The target is a HEPN domain-containing protein from Bacteroidota.

Target sequence: MTDDYREYIGQWFEKADHDIIAAKSLIEIRPLILDVACFHCQQAVEKYLKAFLVYKEVDFEKTHNIRLLQNKCAAMDADFSQLDFKNLNTFAVDARYPDFISPSVEEAKEYLIIAEKIKELVISKVKLA

Starting nanobody: QVQLVESGGGLVQPGGSLRLSCAASGFKLFIYELYWVRQAPGKGPEWLSHMGRFRGNTKYTDSVKGRFTISRDNAKNTLYLQMNSLKPDDTAVYYCVAEGDDFEPSKYWGQGTQVTVSS

Here is the predicted structure of the unmutated complex.
Amino acid sequence: MTDDYREYIGQWFEKADHDIIAAKSLIEIRPLILDVACFHCQQAVEKYLKAFLVYKEVDFEKTHNIRLLQNKCAAMDADFSQLDFKNLNTFAVDARYPDFISPSVEEAKEYLIIAEKIKELVISKVKLA
Amino acid sequence: QVQLVESGGGLVQPGGSLRLSCAASGFKLFIYELYWVRQAPGKGPEWLSHMGRFRGNTKYTDSVKGRFTISRDNAKNTLYLQMNSLKPDDTAVYYCVAEGDDFEPSKYWGQGTQVTVSS
Repeated sequence: MTDDYREYIGQWFEKADHDIIAAKSLIEIRPLILDVACFHCQQAVEKYLKAFLVYKEVDFEKTHNIRLLQNKCAAMDADFSQLDFKNLNTFAVDARYPDFISPSVEEAKEYLIIAEKIKELVISKVKLA
Repeated sequence: QVQLVESGGGLVQPGGSLRLSCAASGFKLFIYELYWVRQAPGKGPEWLSHMGRFRGNTKYTDSVKGRFTISRDNAKNTLYLQMNSLKPDDTAVYYCVAEGDDFEPSKYWGQGTQVTVSS
């Protein structure tokens, strides 16, 4: 893997981790902004999966569909096949519109756990050093 | 400054060959989908070839398949079009196009290089 590839993947990791930090903060802040917190959880998952695909040199379309990205990752590494995102992908687009129903605190915390699990999995598989 | 600059065009006889180059500056090609497009006088643009971000994923329009070959050299930050068995109908201005990903959603066009195929 070239230095340019390593730097590019590192940028994906950095942006994904900023989404994790944002989600954590939004779950703690008052007033609670839980739909936005879950949006950032979805964004973190999306970015980590895309970073893994870049590492594996697998092309992917511009998409917010984390199930599609998961399927591509699972084709390269079966450990990705067991991931359950529940309804996280509904926050990719729909959460940005006023009529979207906000999740509960418990749901938002669950999605944060899912996002952190994806982070840990991808970091364990991708060698940047 | 972000730039794509084509070179290698010129006058060539039918049946001849040319190799076009497209040098990128201000950005790194390796994360871009790449295209060659030509525009003949009085005609609309024709999208000739596509190359995904990773090697081995290439597509060609029927009019050039088997005669033209798209390739890239990420170390030189350069895209190429090898043109063989040239015909008068291949006379056009040739453009390279780079289309970015989620981080760089821009589409960049070169300024074009003229290819003329005639006796």

All structures and binding effects here are computed rather than measured, so they could be mistaken.

## Mutant 1: I31V

The predicted verdict on I31V is a roughly equivalent binder. Ile31 (numbering runs sequentially along each chain) sits in the nanobody's CDR1, against Tyr8 on a target helix. Valine is a carbon shorter but still branched and nonpolar, and it keeps that contact. The starting design remains the reference.

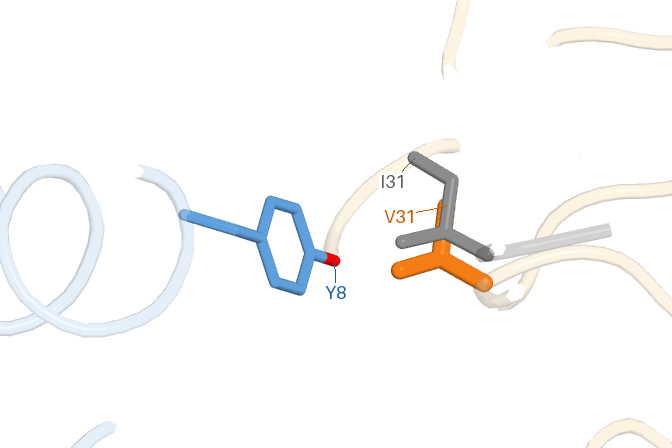
I31V beside target Tyr8, with the old side chain in gray, the new one in orange and target residues in blue. These views use one predicted model apiece and draw its polar contacts as dashes; the text goes by what most predictions agree on, which may be fewer bonds.

## Mutant 2: F30A+G100N+S106K

For F30A+G100N+S106K, the model expects binding to rise. In CDR1, Phe30 lies across target Asp4, Tyr5 and Tyr8, whereas the small Ala30 makes a backbone hydrogen bond to Tyr5. In CDR3, Gly100's backbone bond to target Lys62 gives way to a hydrogen bond from Asn100 to Tyr8. Position 106 has no consistent contact either way.

The binder's other residues adjust too. Ile31 reaches Tyr5, and Asp102 replaces Asp101 as a hydrogen-bond partner of Tyr8. Asp102 also escapes the like charge of target Glu46 and trades its salt bridge with target Lys50 for a backbone hydrogen bond. No single swap can take the credit, and all three enter the reference.

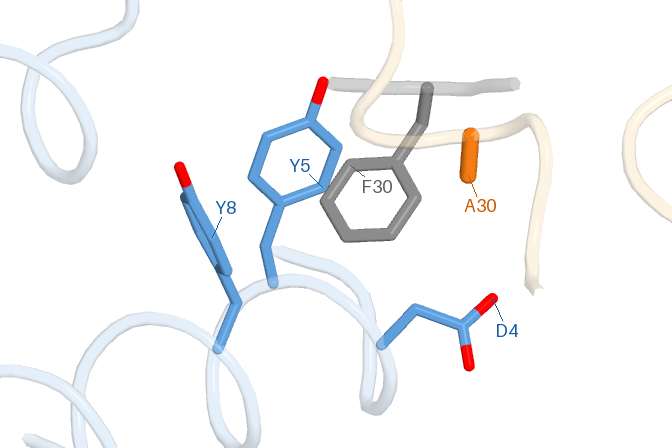
F30A with target Asp4, Tyr5 and Tyr8.

## Mutant 3: D101N

Introducing D101N improves predicted binding. Asp101 in CDR3 rests against target Lys62, while the neutral Asn101 only grazes it, and the binder's Lys28 loses its salt bridge to target Asp4. These contacts don't explain the gain. The swap is carried forward.

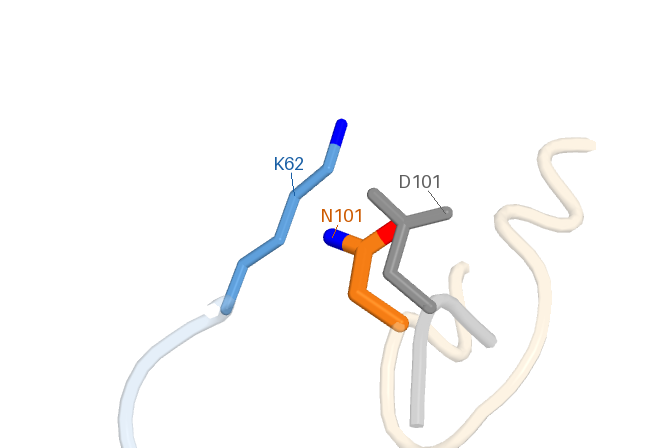
D101N next to target Lys62.

## Mutant 4: R53L+N100S+D102I

R53L+N100S+D102I comes out as a severely impaired binder in the prediction. In the reference, Arg53 in CDR2 forms a salt bridge with target Asp59, and Asn100 and Asp102 both hydrogen-bond to target Tyr8. Leucine and isoleucine cannot make such side-chain bonds, and serine has less reach than asparagine. The mutant has no reliable modelled placement, so I can't say which loss matters most.

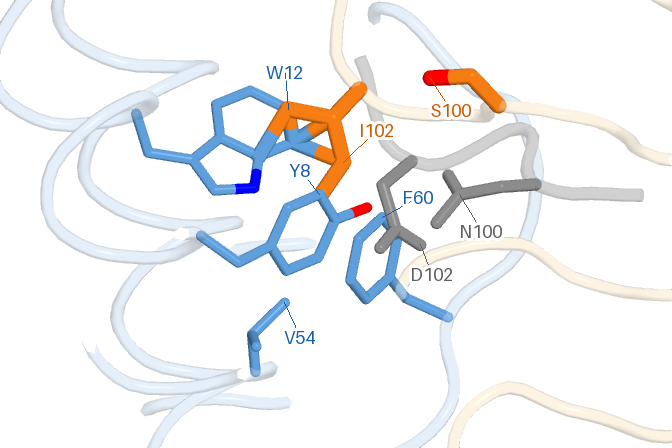
D102I and N100S with target Tyr8, Trp12, Val54 and Phe60.

## Mutant 5: F103N

With F103N, the model expects binding to fall. Phe103 in CDR3 nestles among the target's helical residues Tyr8, Trp12, Lys47, Lys50 and Ala51. Aromatic rings, a methyl group and lysine stems make good surroundings for a phenyl ring, and the small, polar Asn103 keeps only Trp12. Gains elsewhere, including the return of the salt bridge from Lys28 to target Asp4, apparently don't compensate.

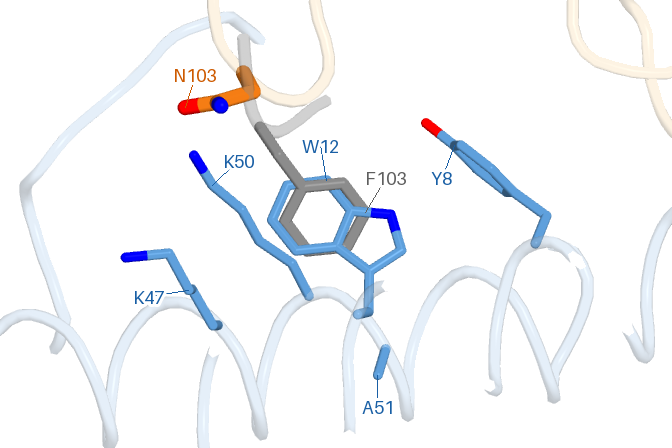
F103N among target Tyr8, Trp12, Lys47, Lys50 and Ala51.

## Mutant 6: F54G+N101D

F54G+N101D sharply weakens predicted binding. The binder's Phe54, in CDR2, covers target Tyr5 and Val54 and the loop stretch Glu57, Val58 and Asp59. Glycine leaves just a brush with Glu57. Asp101 gains a salt bridge to target Lys62, but the nanobody shifts, and Asp102 loses hold of target Lys50 and Phe60. Removing the ring is a plausible cause, though this mutant also undoes the favorable D101N.

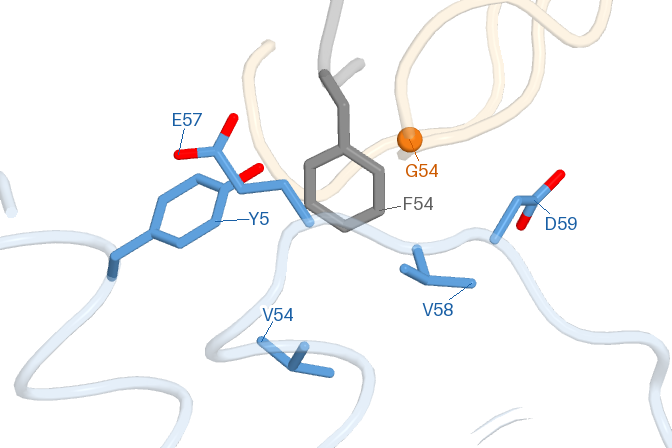
F54G with target Tyr5, Val54, Glu57, Val58 and Asp59.

## Mutant 7: N100Y+D102G+E104Y

The computed verdict on N100Y+D102G+E104Y is a much poorer binder. These CDR3 swaps replace both Asn100 and Asp102, the hydrogen-bond partners of target Tyr8, along with Glu104, which only skims target Trp12. Added bulk and a more flexible glycine could each unsettle the loop, but no trustworthy pose emerges to distinguish these possibilities.

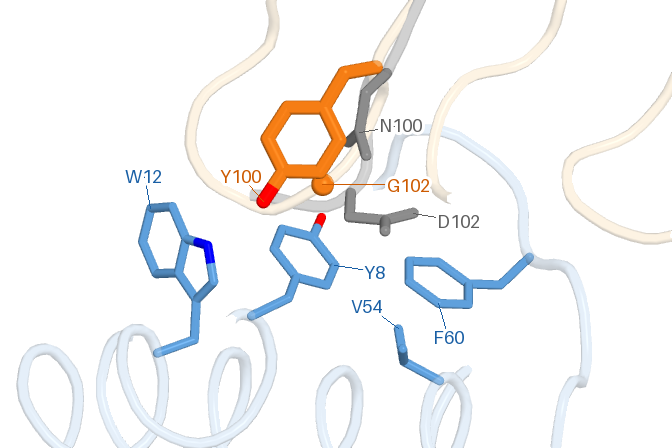
D102G and N100Y laid onto the reference's pose, with target Tyr8, Trp12, Val54 and Phe60.

## Mutant 8: I31V+P105E

For I31V+P105E, binding is expected to rise. Val31 keeps isoleucine's contacts with target Tyr5 and Tyr8. In CDR3, Pro105 hardly meets target Lys62, whereas Glu105 lies along it and forms a salt bridge. Since I31V alone made little difference earlier, the glutamate is the likelier contributor, although it is never tested alone. Both swaps join the reference.

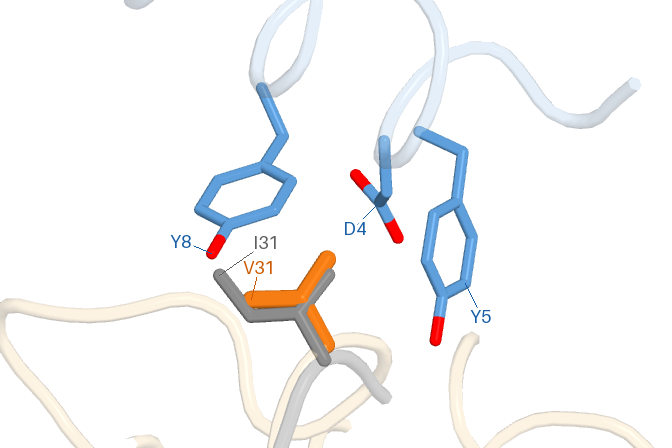
I31V with target Asp4, Tyr5 and Tyr8.

## Mutant 9: F103L

Putting F103L into the reference greatly impairs predicted binding. Like asparagine before it, Leu103 holds on to target Trp12 but loses Tyr8, Lys47, Lys50 and Ala51. Being hydrophobic seems insufficient here, and the pocket probably needs the reach and flat face of the phenyl ring.

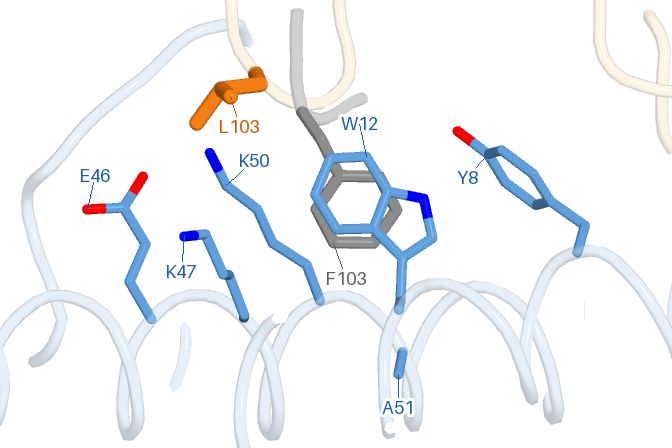
F103L among target Tyr8, Trp12, Glu46, Lys47, Lys50 and Ala51.

## Mutant 10: V31T

V31T is predicted to be a far weaker binder. Threonine has nearly valine's shape and still touches target Tyr5 and Tyr8, so the contacts alone don't explain the drop. My inference is that a hydroxyl is costly to bury against these rings, which fits both nonpolar residues, isoleucine and valine, being tolerated.

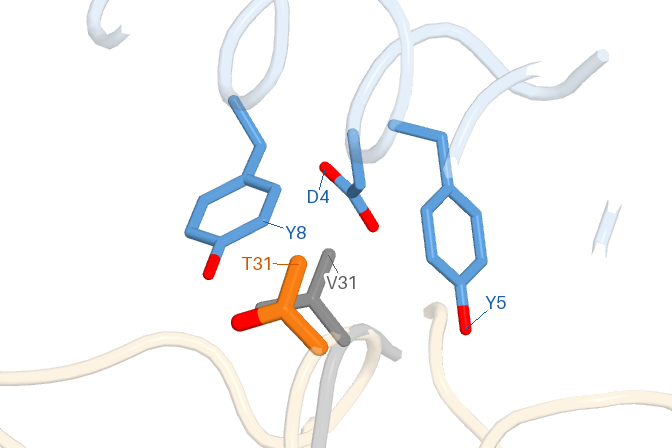
V31T beside target Asp4, Tyr5 and Tyr8.

## Mutant 11: V31I+N100R+F103W

For V31I+N100R+F103W, the model expects binding to fall steeply. Ile31 keeps the same partners as valine. Arg100 loses asparagine's hydrogen bond and only brushes target Tyr8. Trp103 retains target Tyr8 and Trp12 but meets Gln11 and Lys15 in place of Lys47, Lys50 and Ala51, which suggests it is too large for the pocket.

The binder's Arg53 picks up bonds to target Tyr8 and Asp59, while Asp102 lets go of target Lys50 and Phe60. Either CDR3 swap could be responsible for the drop.

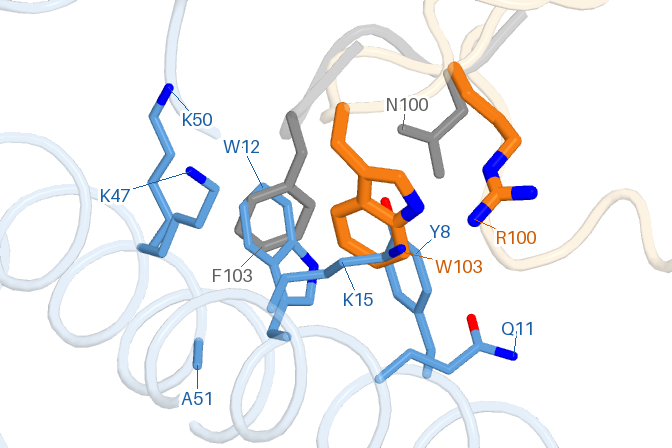
F103W and N100R with target Tyr8, Gln11, Trp12, Lys15, Lys47, Lys50 and Ala51.

## Mutant 12: E33Q+D102E

When introduced together, E33Q+D102E badly impair predicted binding. Glu33 in CDR1 sits near target Asp59, so neutralizing it looks helpful on paper. Glu102 keeps aspartate's charge but adds a methylene where Asp102 fits against target Tyr8, Lys50 and Phe60. That extra length may be hard to accommodate, but without a dependable pose the two swaps can't be separated.

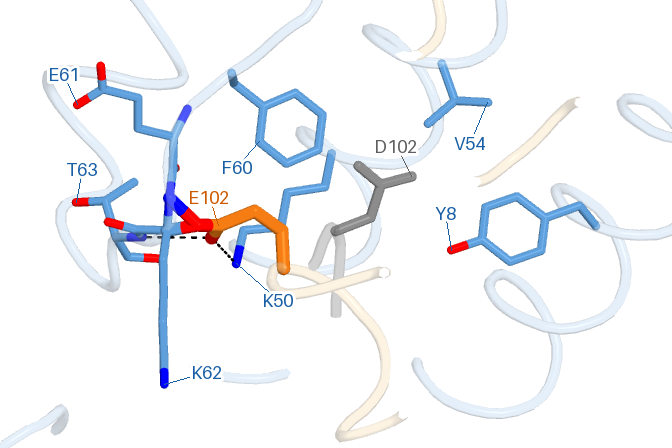
D102E with target Tyr8, Lys50, Val54, Phe60, Glu61, Lys62 and Thr63.

## Mutant 13: R53L+F54L

The prediction for R53L+F54L is a heavily impaired binder, and it settles into no convincing pose. In the current reference, Arg53 only lightly touches target Tyr5, Tyr8, Val54 and Asp59, while Phe54 makes CDR2's broad contact. That points toward the lost ring, though removing a positive charge near the acidic Asp59 may also hurt.

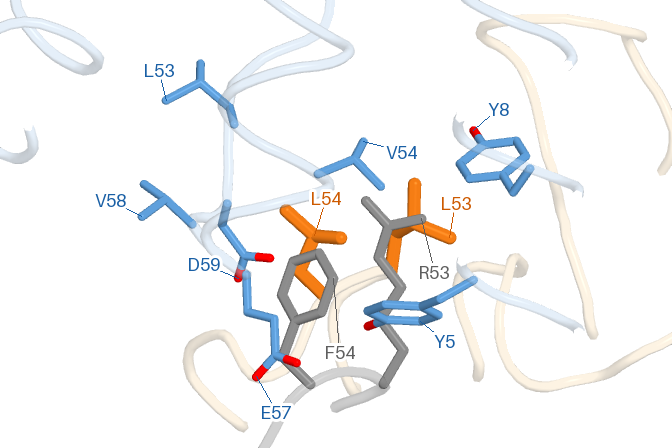
F54L and R53L with target Tyr5, Tyr8, Leu53, Val54, Glu57, Val58 and Asp59.

## Mutant 14: F54Y+F103L

With F54Y+F103L, expected binding falls a long way. Tyr54 keeps most of phenylalanine's contacts but loses target Val54, and Leu103 again reaches only target Trp12. F103L alone already causes a large predicted drop, so this says little about whether tyrosine is acceptable at position 54.

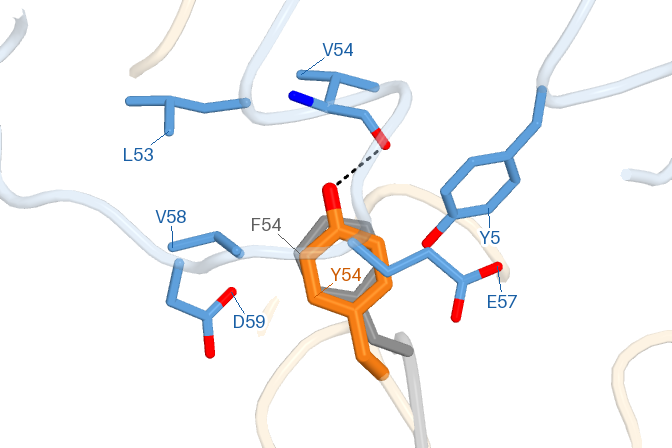
F54Y with target Tyr5, Leu53, Val54, Glu57, Val58 and Asp59.

## Mutant 15: F54L+N101Y

Introducing F54L+N101Y strongly reduces predicted binding. Leu54 keeps target Tyr5 and Glu57 but no longer reaches Val54, Val58 or Asp59. Asn101 rests against target Lys62 in the reference, whereas Tyr101 finds no lasting partner. The binder's Ala30 also loses its backbone bond to Tyr5. Both swaps give up contact, so both may contribute.

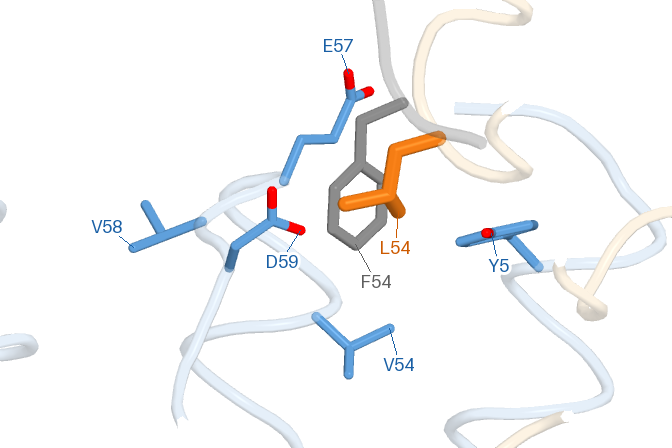
F54L with target Tyr5, Val54, Glu57, Val58 and Asp59.

## What this target wants

The best design is mutant 8, which carries F30A+I31V+G100N+D101N+P105E+S106K. It is predicted to bind far better than the starting nanobody, with moderate confidence in the modelled interface.

Final sequence: QVQLVESGGGLVQPGGSLRLSCAASGFKLAVYELYWVRQAPGKGPEWLSHMGRFRGNTKYTDSVKGRFTISRDNAKNTLYLQMNSLKPDDTAVYYCVAENNDFEEKKYWGQGTQVTVSS

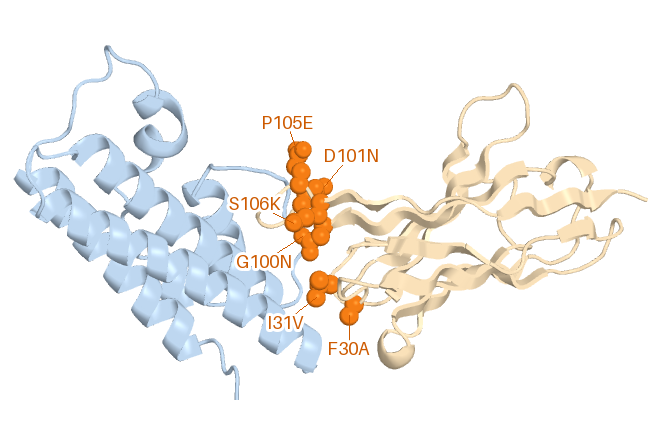
The final complex, with the target in pale blue, the binder in pale orange and side chains that differ from the start as orange spheres.

The predictions favor two phenylalanines as the binder's anchors. Phe103 fills the pocket formed by target Tyr8, Trp12, Lys47, Lys50 and Ala51, and single swaps to asparagine or leucine both do worse. Phe54 spans target Tyr5, Val54 and the Glu57 to Asp59 loop, though it is only ever replaced alongside other swaps. Binder position 31 needs a nonpolar side chain, valine or isoleucine, against target Tyr5 and Tyr8, and the best design has a small alanine beside it at 30.

Around these, the predictions favor short polar residues, Asn100 and Asp102, hydrogen-bonding to target Tyr8. Near target Lys62, they prefer neutral asparagine to aspartate at binder position 101, with Glu105 supplying the salt bridge.

Avoid a hydroxyl at 31 and shrinking either aromatic anchor. Be wary of tryptophan at 103 and of replacing Asn100 or Asp102, since every combination that does so is predicted to bind far more weakly.